# Designing a minibinder for a bacterial transcriptional repressor

The binder covers a patch of helices and loops on a bacterial transcriptional repressor, where arginines and lysines lie alongside an aspartate, valines and threonines.

Target sequence: MKGSNDKRIDGTLRDLKIRPTKVRKDVLGLFSRVEFALSHADIERHIKQKFDRVTIYRTLEMFEKSGLIHKVIDDTGVTKYASHGYGGCDVHFRHHKTNHLHFKCTECGNIYCMCSVEVPKIDFPIDFELKILKLSAEGICKKCLSKGNKTT

Starting binder sequence: SPRTLREIEAELREFYRYFRRFLRRVRRSGGSGDLSEDDRDRAEDYQADLKDIQEELEEAERAQ

Folding the sequences together gives this model.
């Protein structure tokens, strides 16, 4: 099982002409396992600090430049990254879209790219040129909803 | 788009700042022998990063 996933990640990196180092494989593997955006601190926690922070920063920069991941900026100013949308939709395919909905869980702080959710058409005054529309929603995610019953 | 020689050289200088810091740390902790498994992996990560920057630099130099 691990060997087959490692070969798939290795192949993905090699197809983009990215040398598949241990840090790069582990970071890409982490993004493929989660459906929410990850900060640098999140990545450090998940891989238990077996890599230097600077090599993780360079990996994120390389992945973002190559299109493997994209930036998601929270209203707190913390930069996060995502490779998949919620439900497995391809956020990279939507990279040129002007409409993008992000959902922030107020309990756990996870941010989900809701790229399968349709955004309503919004009419702007004709004397304004809309370049990009960023939409955000806040609420309680599926994981946190399942935990809330234990406190009451 | 490709980066300029100046941009690549700036990245290489920053890379060496961190790599020297790592080497100093390893030298201090390695007084009793071999590198730990984690430090060996970190060294390989640094070496791969260096190779990537050097290849980009060589490509930029050939484009002149």
């Amino acid at each position: 099982m691990k060997g087959s996933n490692d070969k798939r990640i290795d192949g993905t990196l090699r197809d983009l002409k990215i040398r598949p180092t241990k840090v790069r494989k582990d970071v890409l593997g982490l993004f493929s396992r989660v459906e929410f955006a990850l900060s640098h601190a999140d990545i450090e926690r998940h891989i238990k600090q077996k890599f230097d922070r600077v090599t993780i920063y360079r990996t994120l920069e390389m992945f973002e430049k190559s299109g493997l991941i994209h930036k998601v900026i929270d209203d707190t100013g913390v930069t996060k990254y995502a490779s998949h949308g919620y439900g497995g939709c391809d956020v990279h395919f939507r990279h040129h879209k002007t409409n993008h909905l992000h959902f922030k869980c107020t309990e756990c702080g996870n941010i989900y790219c809701m790229c399968s959710v349709e955004v309503p058409k919004i009419d702007f005054p004709i004397d304004f040129e809309l370049k990009i529309l960023k939409l955000s929603a806040e609420g309680i995610c599926k994981k946190c909803l399942s935990k809330g019953n234990k406190t009451t | 788009s490709p980066r300029t020689l100046r941009e690549i050289e700036a990245e290489l200088r920053e890379f060496y700042r961190y790599f020297r810091r790592f080497l100093r740390r390893v030298r201090r902790s390695g007084g009793s022998g071999d590198l730990s498994e984690d430090d060996r992996d970190r060294a390989e990560d640094y070496q791969a990063d260096l190779k990537d920057i050097q290849e980009e630099l060589e490509e930029a130099e050939r484009a002149q």

The 64-residue binder meets this surface with two helices. Each round makes substitutions in the baseline, the best design so far, and they are carried forward only if they improve on it. All structures and outcomes here are computed predictions, not measurements.

## Round 1: A48→I

The A48→I variant is predicted to bind more weakly than the baseline. On helix 2, the alanine only grazes target R19, T21 and R24. Isoleucine rests against the first two, but binder Y46 stops packing against target D52 and V54, suggesting that the added bulk shifts the helix.

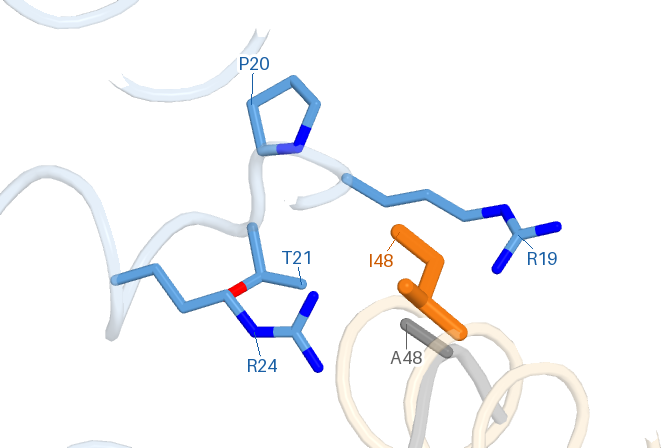
A48→I near target R19, T21 and R24, with the old side chain gray, the new one orange and target residues blue. In every panel, a dashed line is a polar contact in that particular model; the description keeps to bonds found in a majority of the models.

## Round 2: R42→M

Versus the baseline, the R42→M variant is expected to be the weaker binder. This helix 2 arginine forms a salt bridge with target D52 and a hydrogen bond to the backbone of target Q49. Methionine instead lies against target K50, F51 and D52, which apparently does not make up for the lost polar tip.

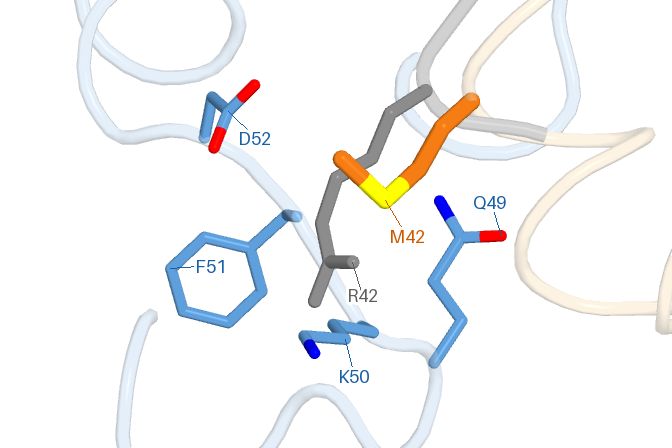
R42→M beside target Q49, K50, F51 and D52.

## Round 3: D38→I/K51→Y/D52→R

Once D38→I/K51→Y/D52→R is introduced, predicted binding becomes far weaker. The variant cannot be placed reliably on the target. In the baseline, these helix 2 residues respectively brush target K50, touch R19 and pair with R24. Reversing the charge facing target R24 is a plausible cause, though not an isolated one.

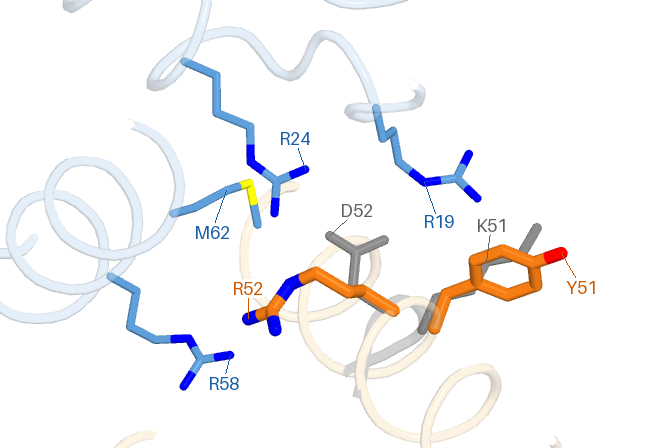
D52→R and K51→Y laid onto the baseline pose, with target R19, R24, R58 and M62.

## Round 4: F22→H

In silico, F22→H should lower affinity for the target. The helix 1 phenylalanine just reaches target D52, while histidine makes no lasting contact. Binder R42 loses its hydrogen bond to target Q49 and binder Y46 leaves target V54, so phenylalanine may help position other interface residues.

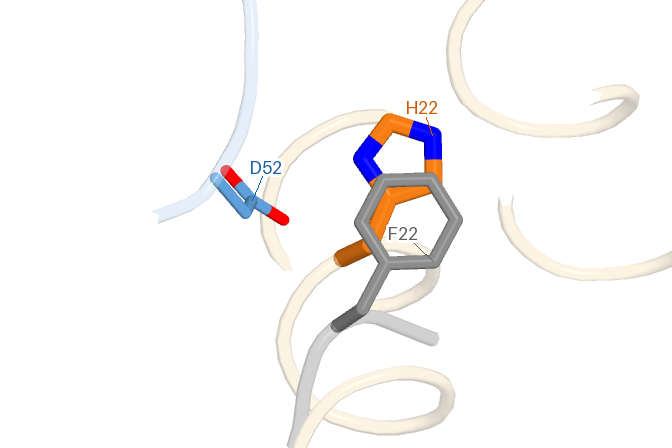
F22→H near target D52.

## Round 5: Y18→V

Following Y18→V, modelled binding is greatly reduced. The tyrosine reaches from helix 1 to target V54, and the variant has no dependable bound arrangement. Valine is probably too short to cover that hydrophobic spot, and it is also less suited to a helix.

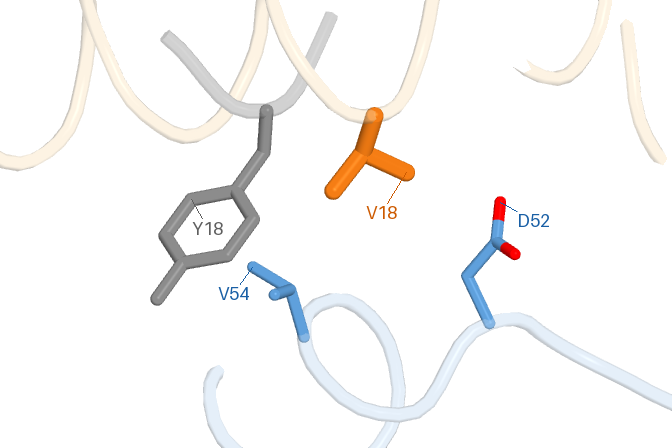
Y18→V near target D52 and V54.

## Round 6: E14→K/D38→Y/K51→Q

What E14→K/D38→Y/K51→Q does to predicted binding is strengthen it, and all three substitutions enter the baseline. Binder Q51 hydrogen-bonds to target R19, where lysine placed a like charge. Binder Y38 bonds to the backbone of target K50, which aspartate hardly reached, and K14 on helix 1 gains a glancing contact with target R58.

Binder R42 loses its salt bridge to target D52. Reduced repulsion and the new hydrogen bonds plausibly outweigh that, but no single substitution can take the credit.

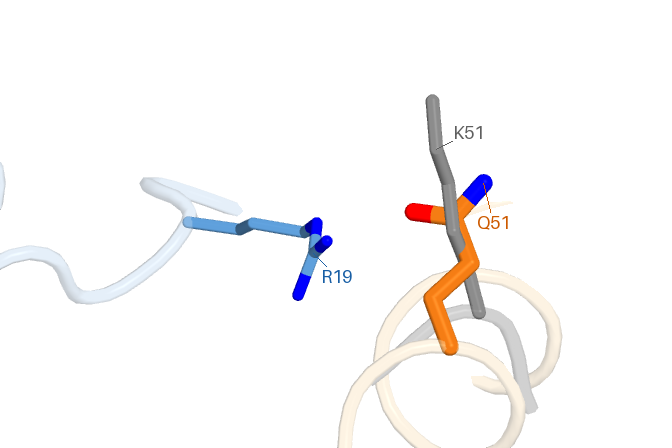
K51→Q beside target R19.

## Round 7: D49→E

The D49→E variant binds more weakly than the baseline in the prediction. On helix 2, aspartate pairs with target R24 and lies against R58. Glutamate keeps both contacts and adds a salt bridge to target R58, but binder D45 leaves target T55 and binder R3 approaches the like-charged target R58. The longer side chain may disturb the fit.

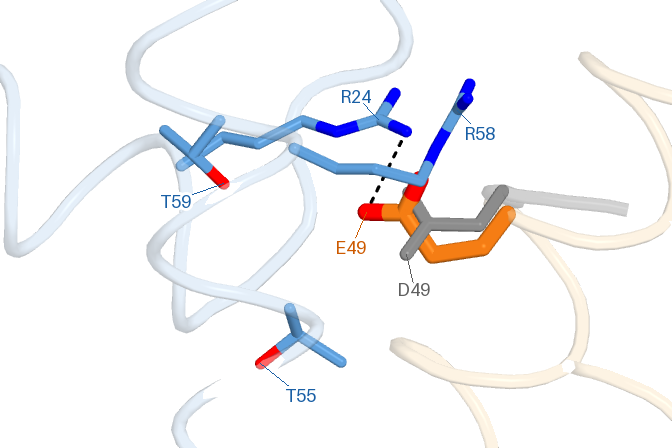
D49→E among target R24, T55, R58 and T59.

## Round 8: E11→D/F22→H/D52→E

Versus the baseline, E11→D/F22→H/D52→E is expected to give a much weaker binder. No trustworthy complex emerges. In the baseline, binder E11 on helix 1 pairs with target R58, and binder D52 with target R19 and R24. F22→H is already unfavorable alone, and resizing the acids may add to the damage.

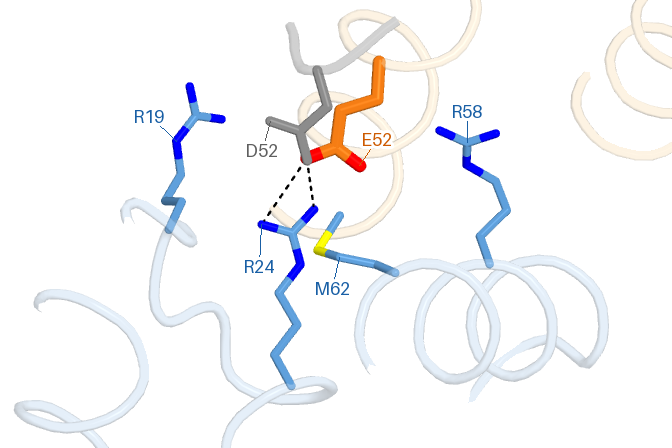
Binder D52→E with target R19, R24, R58 and M62.

## Round 9: K14→A/F22→Y/R25→M

Once K14→A/F22→Y/R25→M is introduced on helix 1, the design is predicted to bind far more weakly. Its position on the target is uncertain. Binder K14 and F22 make only marginal contacts, whereas R25 forms a salt bridge with target D52. Methionine cannot supply that charge, which may explain part of the loss.

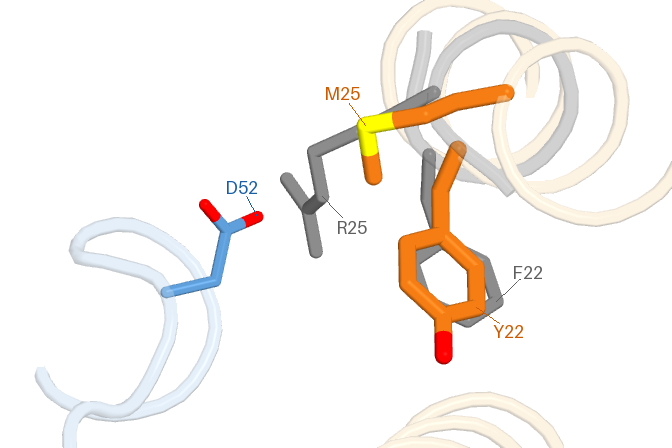
R25→M and F22→Y near target D52.

## Round 10: Y18→M/R42→W/E55→W

In silico, Y18→M/R42→W/E55→W should lower affinity sharply. The variant finds no convincing fit. In the baseline, binder Y18 covers target V54, R42 engages target Q49 and F51, and E55 on helix 2 pairs with target R19. Losing these interactions or accommodating two bulky tryptophans could be responsible.

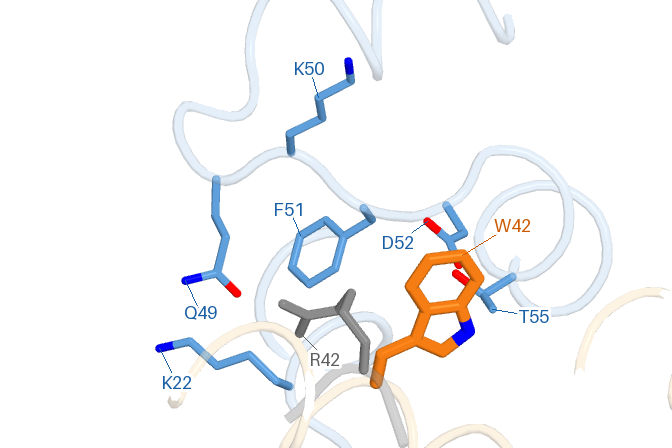
R42→W laid onto the baseline pose, near target Q49, K50, F51 and D52.

## Round 11: E11→D

Following E11→D, computed binding is enhanced, and the substitution joins the baseline. Aspartate keeps the salt bridge to target R58 but no longer sits close to the negative target E61, so shortening the acid seems to relieve repulsion. This points to the other substitutions, or their combination with this one, as the trouble in round 8.

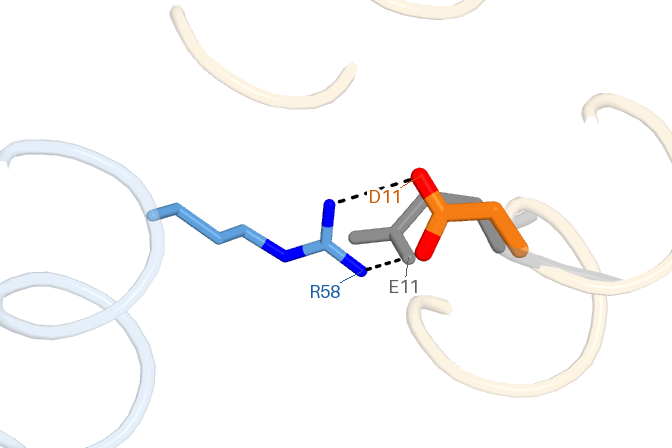
E11→D beside target R58.

## Round 12: F15→W

What F15→W does to predicted binding is weaken it. On helix 1, phenylalanine only skims target R58, while tryptophan packs against it. Elsewhere, binder Y38 gains contact with target Q49, but binder D45 loses a hydrogen bond to the backbone of target V23. These mixed changes do not clearly explain the result.

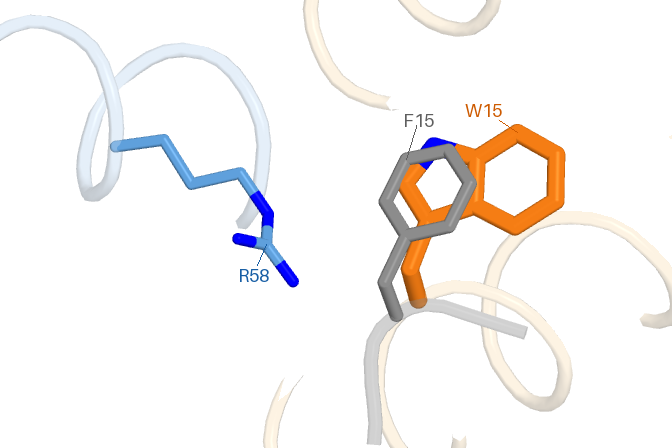
F15→W beside target R58.

## Round 13: Y18→V/R25→K/E56→R

The Y18→V/R25→K/E56→R variant is predicted to bind far more weakly than the baseline. Its contacts cannot be modelled reliably. Lysine retains the charge that binder R25 offers target D52, and binder E56 on helix 2 has no stable target contact to lose. Y18→V, very costly alone in round 5, is the likeliest cause.

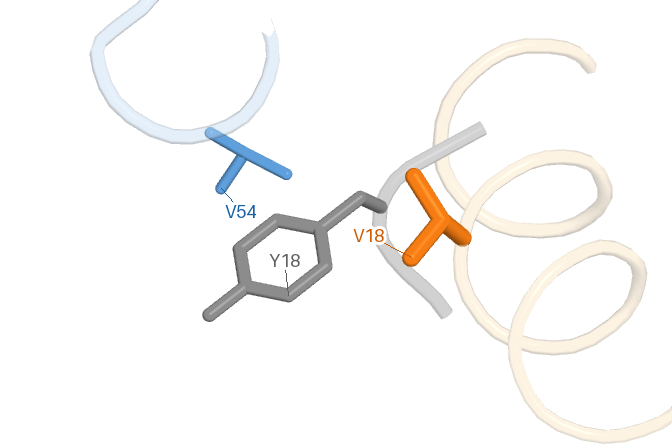
Y18→V beside target V54.

## Round 14: D41→Y

Versus the baseline, the D41→Y variant is expected to be a much weaker binder. It has no well-defined placement, although this helix 2 aspartate only brushes target Q49. That contact does not explain so large a loss; perhaps a small acid suits the basic surroundings better than a large ring.

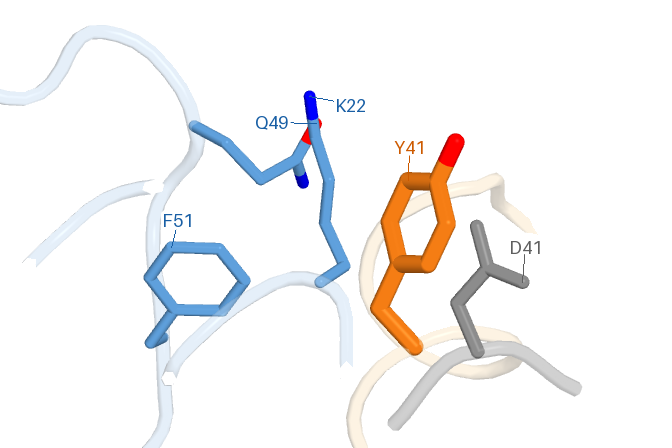
D41→Y near target K22, Q49 and F51.

## Round 15: F15→W/Y16→Q/D49→I

Once F15→W/Y16→Q/D49→I is introduced, predicted binding becomes tighter, and this variant becomes the baseline. Binder I49 gives up the salt bridge to target R24 and packs against T55 and R58. Binder W15 now spreads over target V54, T55 and R58, while binder position 16 makes no steady contact before or after.

Because F15→W alone is unfavorable on the same baseline, the gain requires at least one of its companions. W15 and I49 plausibly form a shared hydrophobic patch, though an indirect role for Q16 remains possible.

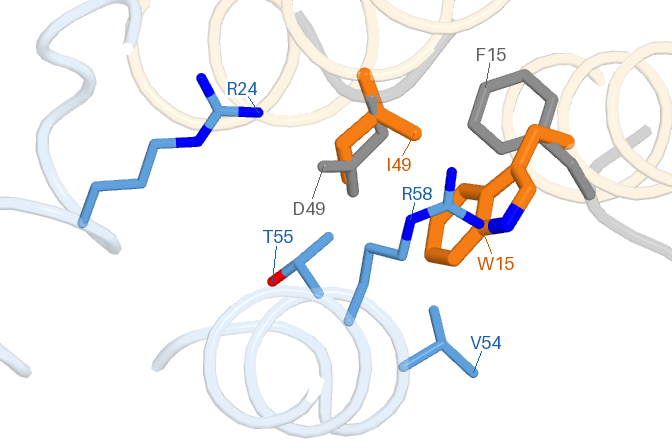
D49→I and F15→W with target R24, V54, T55 and R58.

## Round 16: R3→M/R25→A/R42→I

In silico, R3→M/R25→A/R42→I should lower affinity. M3, in the binder's opening loop, removes a like charge near target R58. However, A25 loses the salt bridge to target D52, and I42 touches target F51 and D52 without hydrogen-bonding to Q49. Binder Y18 also leaves target V54. Together, the losses appear to outweigh both the relief and new contacts with target T21 and K22.

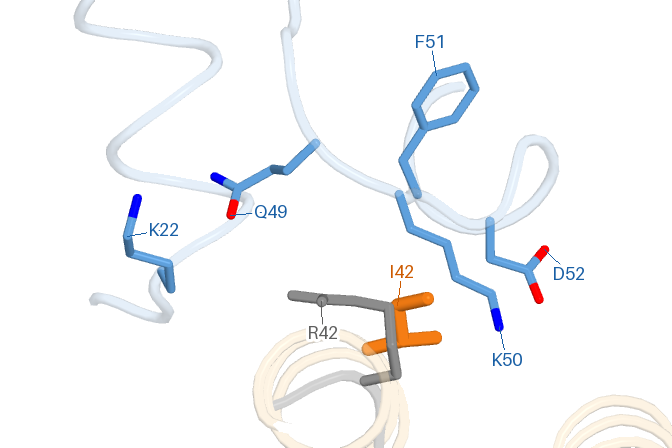
R42→I near target Q49, K50, F51 and D52.

## Round 17: I53→L

Following I53→L, modelled binding is reduced. The helix 2 isoleucine rests against target R58, which leucine scarcely reaches, and binder D45 loses its bond to the backbone of target V23. The two side chains are the same size, so the position of the branch probably matters.

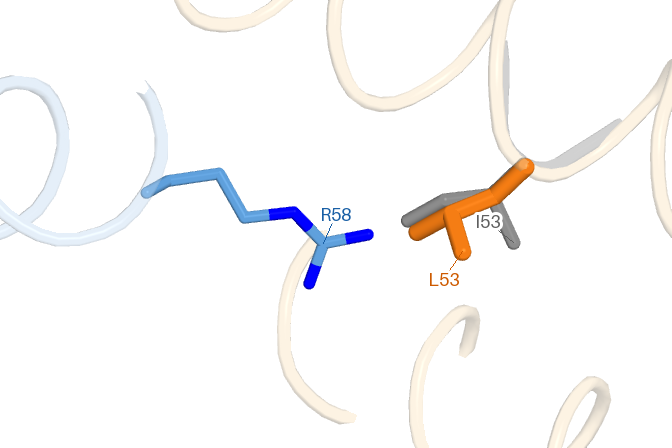
I53→L beside target R58.

## The final design and what the target wants

The best design is the round 15 variant, which carries E11→D/E14→K/F15→W/Y16→Q/D38→Y/D49→I/K51→Q and is predicted to bind far more tightly than the start.

Final binder sequence: SPRTLREIEADLRKWQRYFRRFLRRVRRSGGSGDLSEYDRDRAEDYQAILQDIQEELEEAERAQ

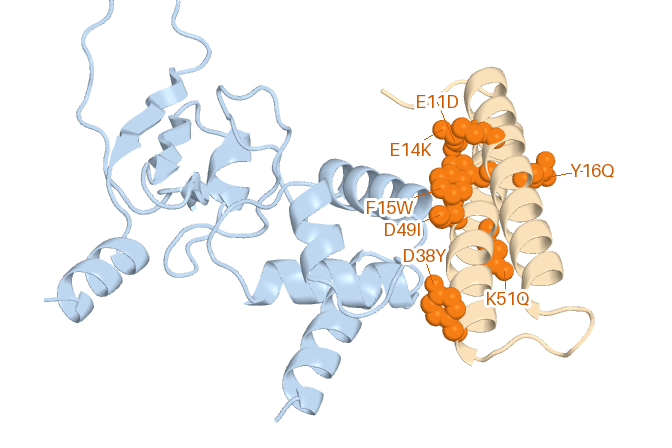
The final complex, with the target pale blue, the binder pale orange and side chains that differ from the start as orange spheres.

The predictions favor aromatic and branched hydrophobic side chains over target V54, T55 and R58, supplied by binder W15, Y18, Y46, I49 and I53. Of these, W15 is favored only in the company of I49 and Q16.

Around that core, they favor complementary charges: a short acid at binder position 11 for target R58, acids at 52 and 55 for the target's R19 and R24 region, and arginine at 25 for target D52. Hydrogen bonds complete the rim, from binder Y38, R42, D45 and Q51 to target K50, Q49, V23 and R19, respectively.

On the binder, the predictions disfavor extra bulk at 41 and 48, valine at 18, histidine at 22, hydrophobic replacements at 42, glutamate at 49 and leucine at 53. An added contact tends to help only when the rest of the interface can accommodate it.